# Substitutions in a minibinder against a Lentzea cyclase

Target, a cyclase from Lentzea: MRTYEETIDVAVPVTIAYHNWTGFEAFPWFAAGVEVVERKPGELIAWRSTAGPDQSGLARFERVDDSSTRIHLELHTEPEGVIEQAAAATGLVAAHIRGELERFKELVEHGHIALNP

Starting binder: HHERERERRRERLERRLRRALRDYSGFARSIVLTMFEAIEENPETPEERQKAREFLREIPASSSGRAVREVLRIFEEAQ

Computed backbone of the complex, before any changes:
């Protein structure tokens, strides 16, 4: 089991950050084959894969102030094959996770994506 | 003329790659596809090729299954 932890601050109220996260399309590379296993509005959402290798995640939402939120993401993976192990060993998994978080931040803060700022 | 031939070759390689990865999901599938696209769409960018080489170096070719060997072949052909 490998665990990845990432933290990002987004300049929106916690209720907005949580709502946009729970739509799946704000985090699209998990969109296929996941099941939500725990939901606490404005506080956390947890999910797991329903197909393929065991993968699961949890996002916690912390109110920083009335207009900003800290999101703590935990992802748990089983690197069962040589491709998964190679991606983990070369830092590609961590980099991909960080890139998707930065994309979420831009979407939620601006209501749309600026094309590759 | 060479641009169209390269693009057709890229499309064939991508179809083969998606087929080889059909039983993969999650991070592995997404990362491999993203890496292939980055190499093929940015042939003049040495960083993307270097990342791919580091990744491929960590995969033991002699003990890998059929799907993994096909992935390795596709990246060798994309070089």
């Amino acid at each position: 089991m490998r665990t990845y932890e990432e933290t990002i601050d987004v300049a929106v109220p916690v209720t907005i950050a949580y709502h946009n996260w729970t739509g799946f399309e704000a985090f699209p590379w998990f969109a296929a084959g996941v099941e939500v296993v725990e939901r606490k509005p404005g506080e956390l959402i947890a999910w797991r894969s329903t197909a393929g290798p065991d993968q699961s995640g949890l996002a916690r939402f912390e109110r920083v102030d009335d207009s900003s939120t800290r999101i703590h993401l935990e992802l748990h993976t089983e690197p069962e094959g040589v491709i998964e192990q190679a991606a983990a060993a070369t830092g590609l998994v961590a980099a991909h996770i960080r890139g998707e978080l930065e994309r979420f931040k831009e979407l939620v803060e601006h209501g749309h994506i600026a094309l590759n700022p | 003329h060479h641009e169209r031939e390269r693009e057709r070759r890229r499309e064939r390689l991508e179809r083969r790659l998606r087929r080889a990865l059909r039983d993969y999901s999650g991070f592995a599938r997404s990362i491999v596809l993203t890496m292939f696209e980055a190499i093929e769409e940015n042939p003049e960018t040495p960083e993307e090729r270097q990342k791919a080489r580091e990744f491929l170096r960590e995969i033991p070719a002699s003990s890998s299954g059929r799907a993994v060997r096909e992935v390795l072949r596709i990246f060798e052909e994309a070089q």

All structures and binding effects described here are computed predictions, not measurements.

## Helix 2 and the region around target H96

If T34S/M35A/E54A is engineered into the starting binder, the target is predicted to find it a tighter partner. Binder S34 hydrogen-bonds to target H96, which threonine only grazed, and binder S30 gains a hydrogen bond there too. A35 and A54 (helix 3) settle against target L92 and T90, respectively. Smaller side chains may let the helices approach more closely. This mutant becomes the working design.

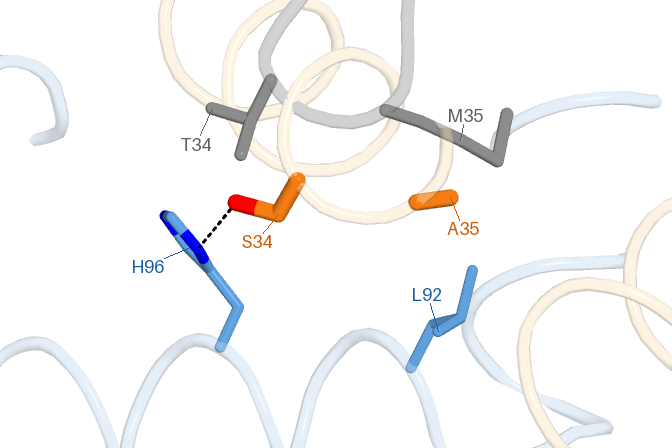
T34S/M35A beside target L92 and H96, with old side chains gray, new ones orange and target residues blue. Here and below, any dashes link polar atoms that lie close in one sampled model; the text goes by what most predictions agree on, which may be fewer bonds.

If the working design takes on L21M/F27L/A54L, its predicted engagement is impaired. Binder F27 rests against target W29, L75 and V93, whereas leucine only skims that area, perhaps missing the ring's broad surface. L54 has less contact with target T90 than alanine had, and M21, in helix 1, loses a faint touch on target I83.

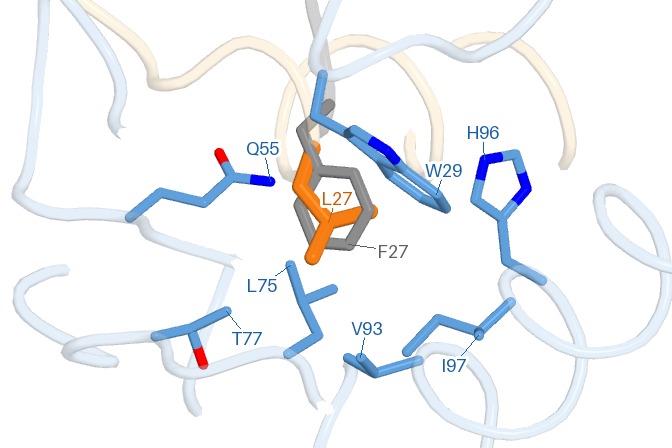
Binder F27L among target W29, L75, V93 and their neighbors.

The F27L/S34T/S62A mutant is modelled to engage less strongly than the working design. Here L27 lies against target W29 and Q55, giving up L75 and V93. With threonine back at 34, both binder hydrogen bonds to target H96 disappear. Either loss could matter; binder position 62 makes no lasting contact before or after.

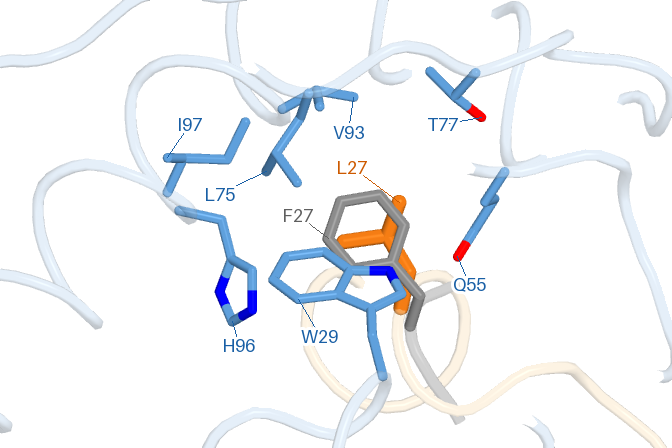
Binder F27L with target residues including W29, Q55 and H96.

## Where helices 2 and 3 meet the target

S30P/A54T/F55V is one to drop: predicted binding is far worse, and no reliable bound structure emerges. In the working design, F55 on helix 3 spans target I83, A86, A87 and L92, a nonpolar patch that valine is probably too small to cover. P30 also removes a hydroxyl that bonds to target H96, while T54 adds bulk beside target T90.

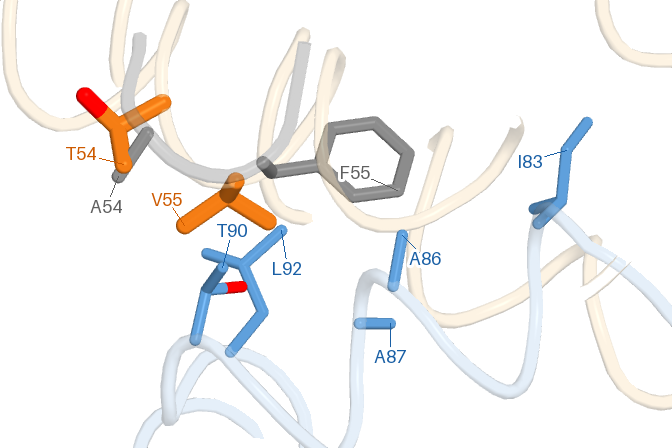
F55V/A54T overlaid on the earlier pose, near target I83, A86, A87, T90 and L92.

For A28P/S34P/P60V, the computed result is much weaker binding, with the binder's placement unresolved. The original residues contact target E84, H96 and V82, respectively. Proline lacks the backbone NH that a helix uses for hydrogen bonding, so introducing two could distort helix 2, besides removing the S34 hydroxyl.

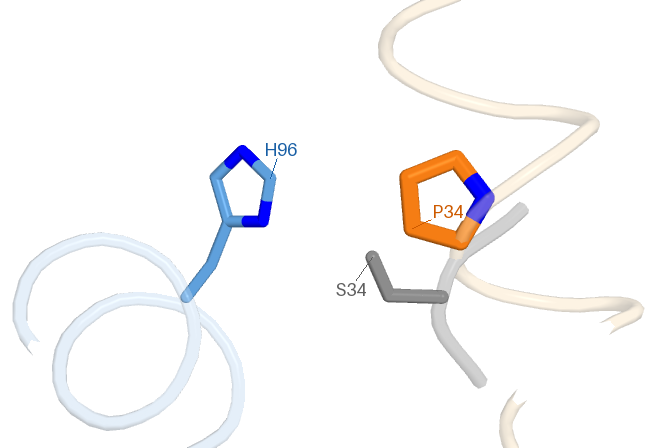
S34P overlaid on the earlier pose, beside target H96.

When introduced into the working design, S30Y/V32F/E58N impairs predicted binding. Y30 leans on target P28 in place of serine's hydrogen bond to H96. N58 keeps target T90 but loses A86, and binder Y24 comes off target I83 and E84. F32 makes fuller contact with target I83 than valine did, apparently without making up for those losses.

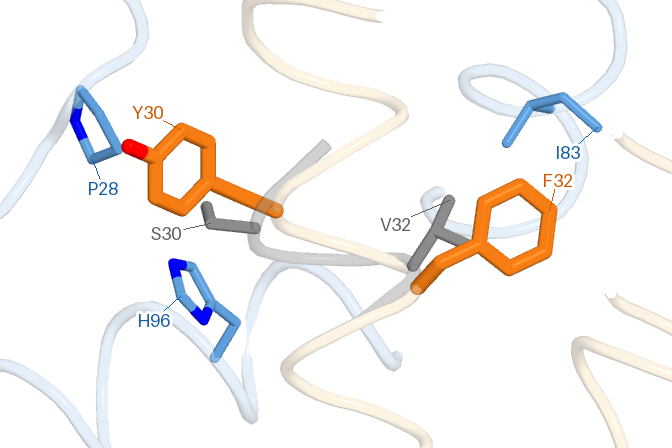
S30Y/V32F with target P28, I83 and H96.

With F27E/S30A/L56R built in, the target is expected to find the binder a far looser partner. No dependable complex is available, but E27 would put a charge where phenylalanine met hydrophobic target residues, and A30 cannot supply serine's bond to target H96. Binder L56 had no regular target contact to lose.

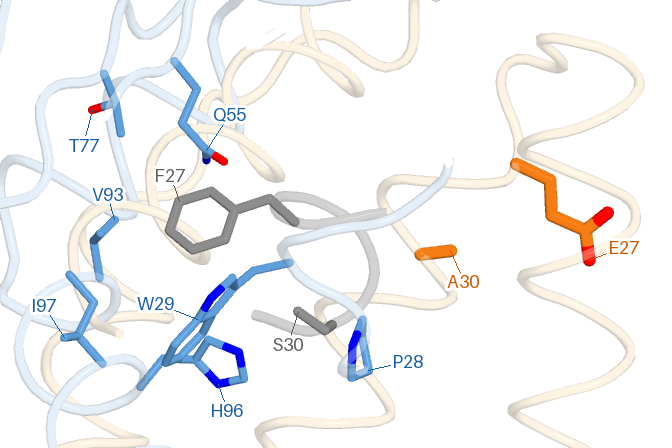
F27E/S30A overlaid on the earlier pose, near target W29, V93 and H96.

If the binder takes on L21W/G26F/A54N, its engagement is predicted to suffer badly, and its position becomes uncertain. Beforehand, L21 just brushes target I83, G26 has no persistent contact, and A54 sits against target T90. All three substitutions add volume, so crowding is a plausible cause.

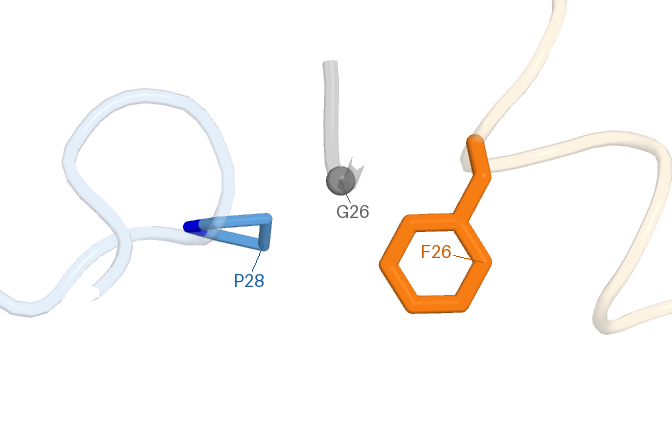
G26F overlaid on the earlier pose, next to target P28.

The F27Q/S30T/I31M mutant is computed to engage far less strongly than the working design, with no trustworthy docking. Q27 replaces a nonpolar ring with a polar amide, and T30 adds branching beside target H96. Flexible methionine may also fit target L92, V93 and H96 less snugly than binder I31 does.

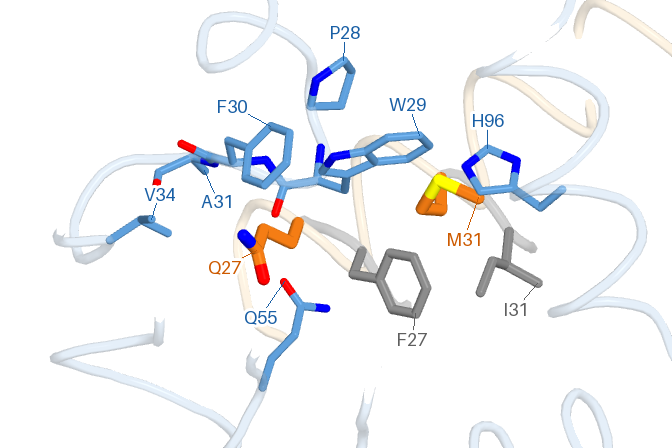
F27Q/I31M overlaid on the earlier pose, with target residues including W29, F30 and H96.

## The target surface from V82 to V93

S30D/V32I/V68T gets dropped, as modelled binding is far worse. D30 only grazes target H96 where serine hydrogen-bonded, binder S34 loses its bond there too, and binder F27 leaves target L75. Those losses seem the likeliest cause, since I32 improves contact with target I83, and T68, in helix 4, still meets target V82 and I83, though with a more polar side chain.

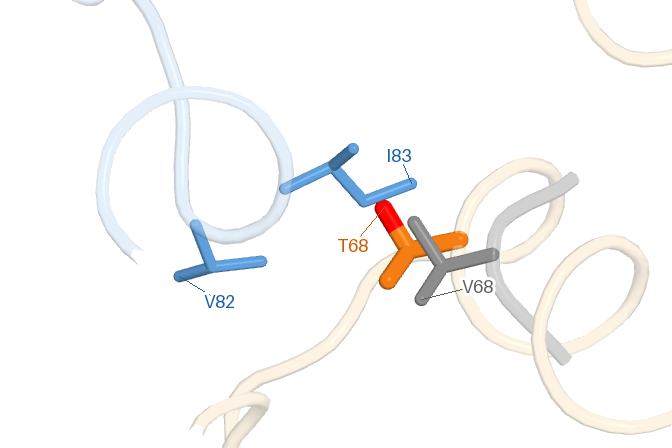
V68T beside target V82 and I83.

The computed outcome for A54Q/F55L/V68M is much weaker binding. The new geometry is too uncertain to read contacts from. Leucine keeps binder position 55 hydrophobic but may not cover target I83, A86, A87 and L92 as the ring does. The longer Q54 could also crowd target T90, and M68 target V82 and I83.

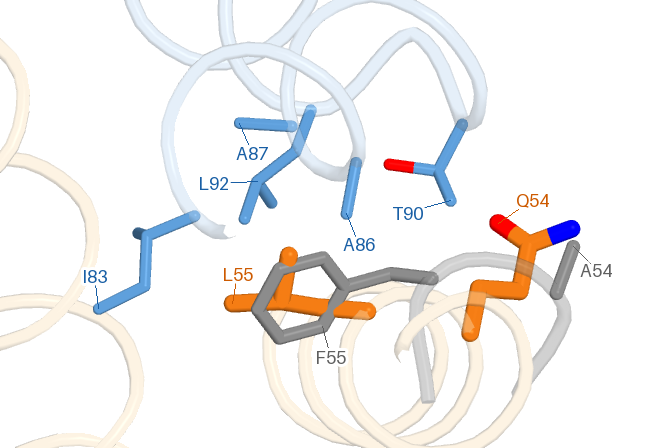
F55L/A54Q with target I83, A86, A87, T90 and L92.

Introducing I31S/A54L/I59Y sharply impairs predicted binding and leaves no convincing bound arrangement. Serine probably cannot fill the space binder I31 occupies against target L92, V93 and H96. Meanwhile, helix 3 gains bulk both beside target T90 and where I59 lightly touched target V82, I83 and A86.

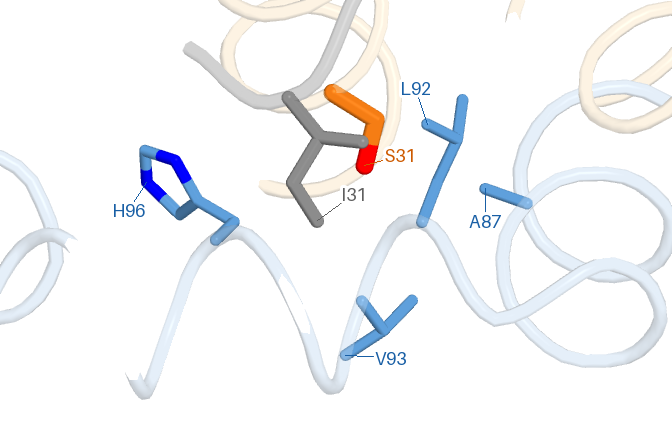
I31S overlaid on the earlier pose, among target A87, L92, V93 and H96.

## The loop and the start of helix 2

Put Y24K/I31Q/K51S into the binder, and the target is predicted to find it a much looser partner. With the new placement in doubt, only the old contacts offer clues. Lysine removes the loop's aromatic ring from target I83 and E84, and glutamine brings polarity to target L92 and V93. Binder K51 made only glancing contacts, so it may matter less.

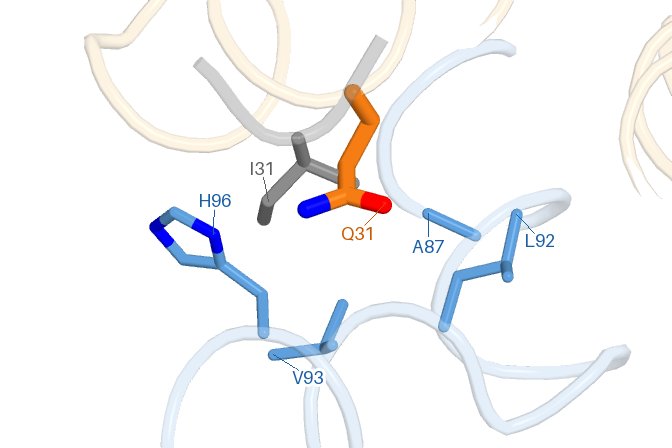
I31Q with target A87, L92, V93 and H96.

If the binder takes on G26P/I31L/I59L, its predicted engagement is enhanced. L31 keeps target V93 and H96 while trading L92 for E84 and A87, and L59 turns light touches on target I83 and A86 into close packing. Binder S25 gains a hydrogen bond to target E84, and binder F27 picks up E84 while losing L75.

P26 has no stable target contact, but it begins helix 2, where proline is well tolerated and may stiffen the backbone. The individual contributions cannot be separated, and all three substitutions carry forward into the working design.

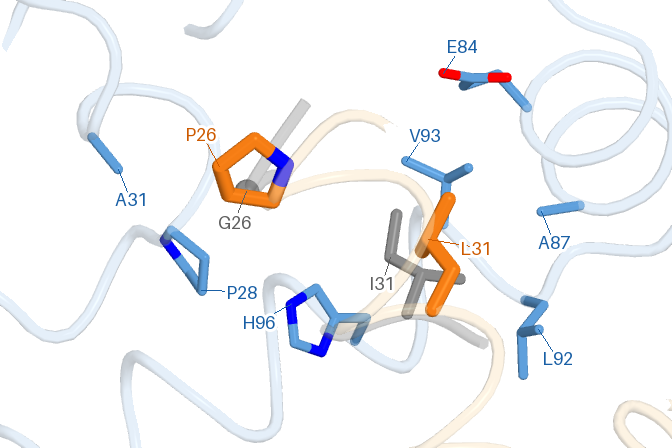
I31L/G26P with target residues including P28, E84, A87, V93 and H96.

The L21A/P26L/E48N mutant is predicted to engage far less strongly than this new working design, and it cannot be placed reliably. Contacts explain little: binder L21 only brushed target I83, and the other two had no consistent partner. Loss of proline's rigidity or of packing within the binder is possible.

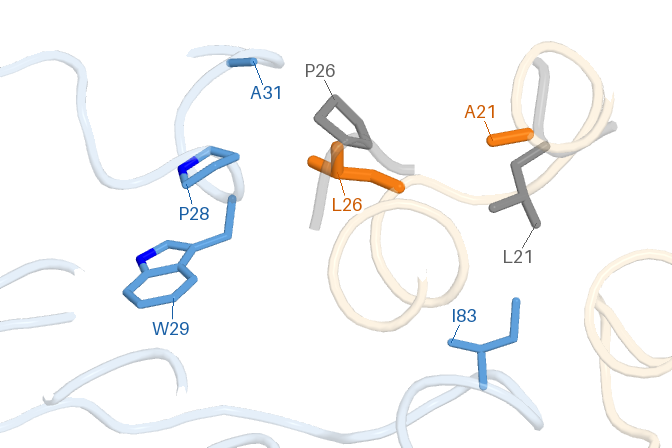
P26L/L21A overlaid on the earlier pose, near target P28, W29, A31 and I83.

P26I/F27L/V68F is a discard, with far worse computed binding. I26 gains target F30, L27 meets target W29, F30 and E84 but loses V93, and F68 rests on target I83 where valine grazed V82. The new contacts apparently cannot offset losing the proline and the F27 ring, or adding bulk at 68.

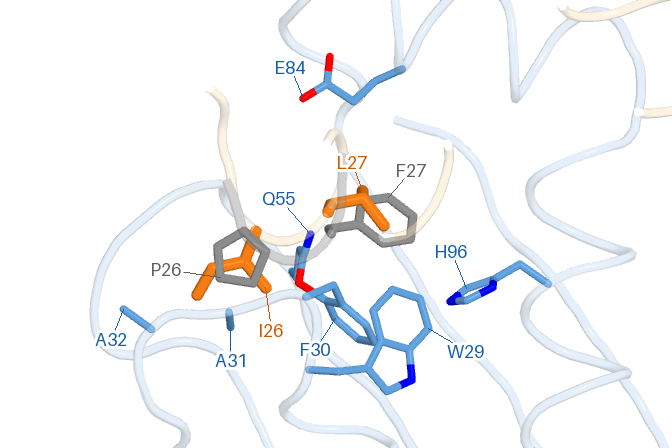
F27L/P26I with target residues including W29, F30 and E84.

## The interface as a whole

The best design combines T34S/M35A/E54A with G26P/I31L/I59L. It is predicted to bind far better than the start, with moderate confidence in the modelled interface.

Final binder: HHERERERRRERLERRLRRALRDYSPFARSLVLSAFEAIEENPETPEERQKARAFLRELPASSSGRAVREVLRIFEEAQ

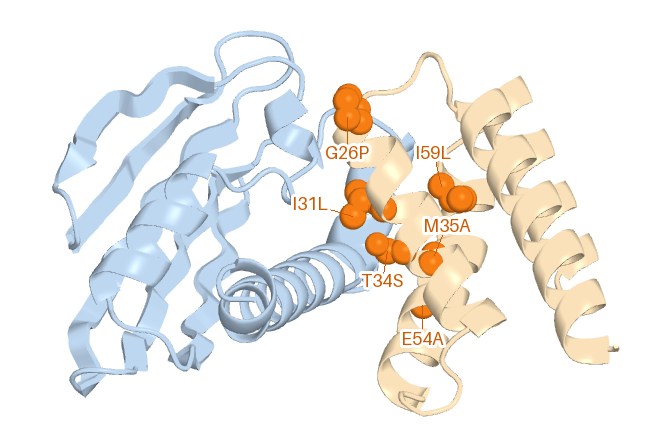
The final complex, with the target pale blue, the binder pale orange and side chains that differ from the start as orange spheres.

The predictions favor hydrophobic coverage of target I83, A86, A87, L92 and V93, carried by phenylalanines at binder 27 and 55 and leucines at 31 and 59, with Y24, A28 and V32 also against target I83. Around that core they favor small binder residues: alanines at 35 and 54, and serines at 25 and 30 that hydrogen-bond to target E84 and H96, respectively. Serine is also preferred at 34, and proline at the start of helix 2.

The predictions disfavor mutants that shrink either phenylalanine, make binder position 27 or 31 polar, replace S30, enlarge A54 or put proline farther into helix 2. Every mutant combines several substitutions, so each of these single-position preferences is an inference.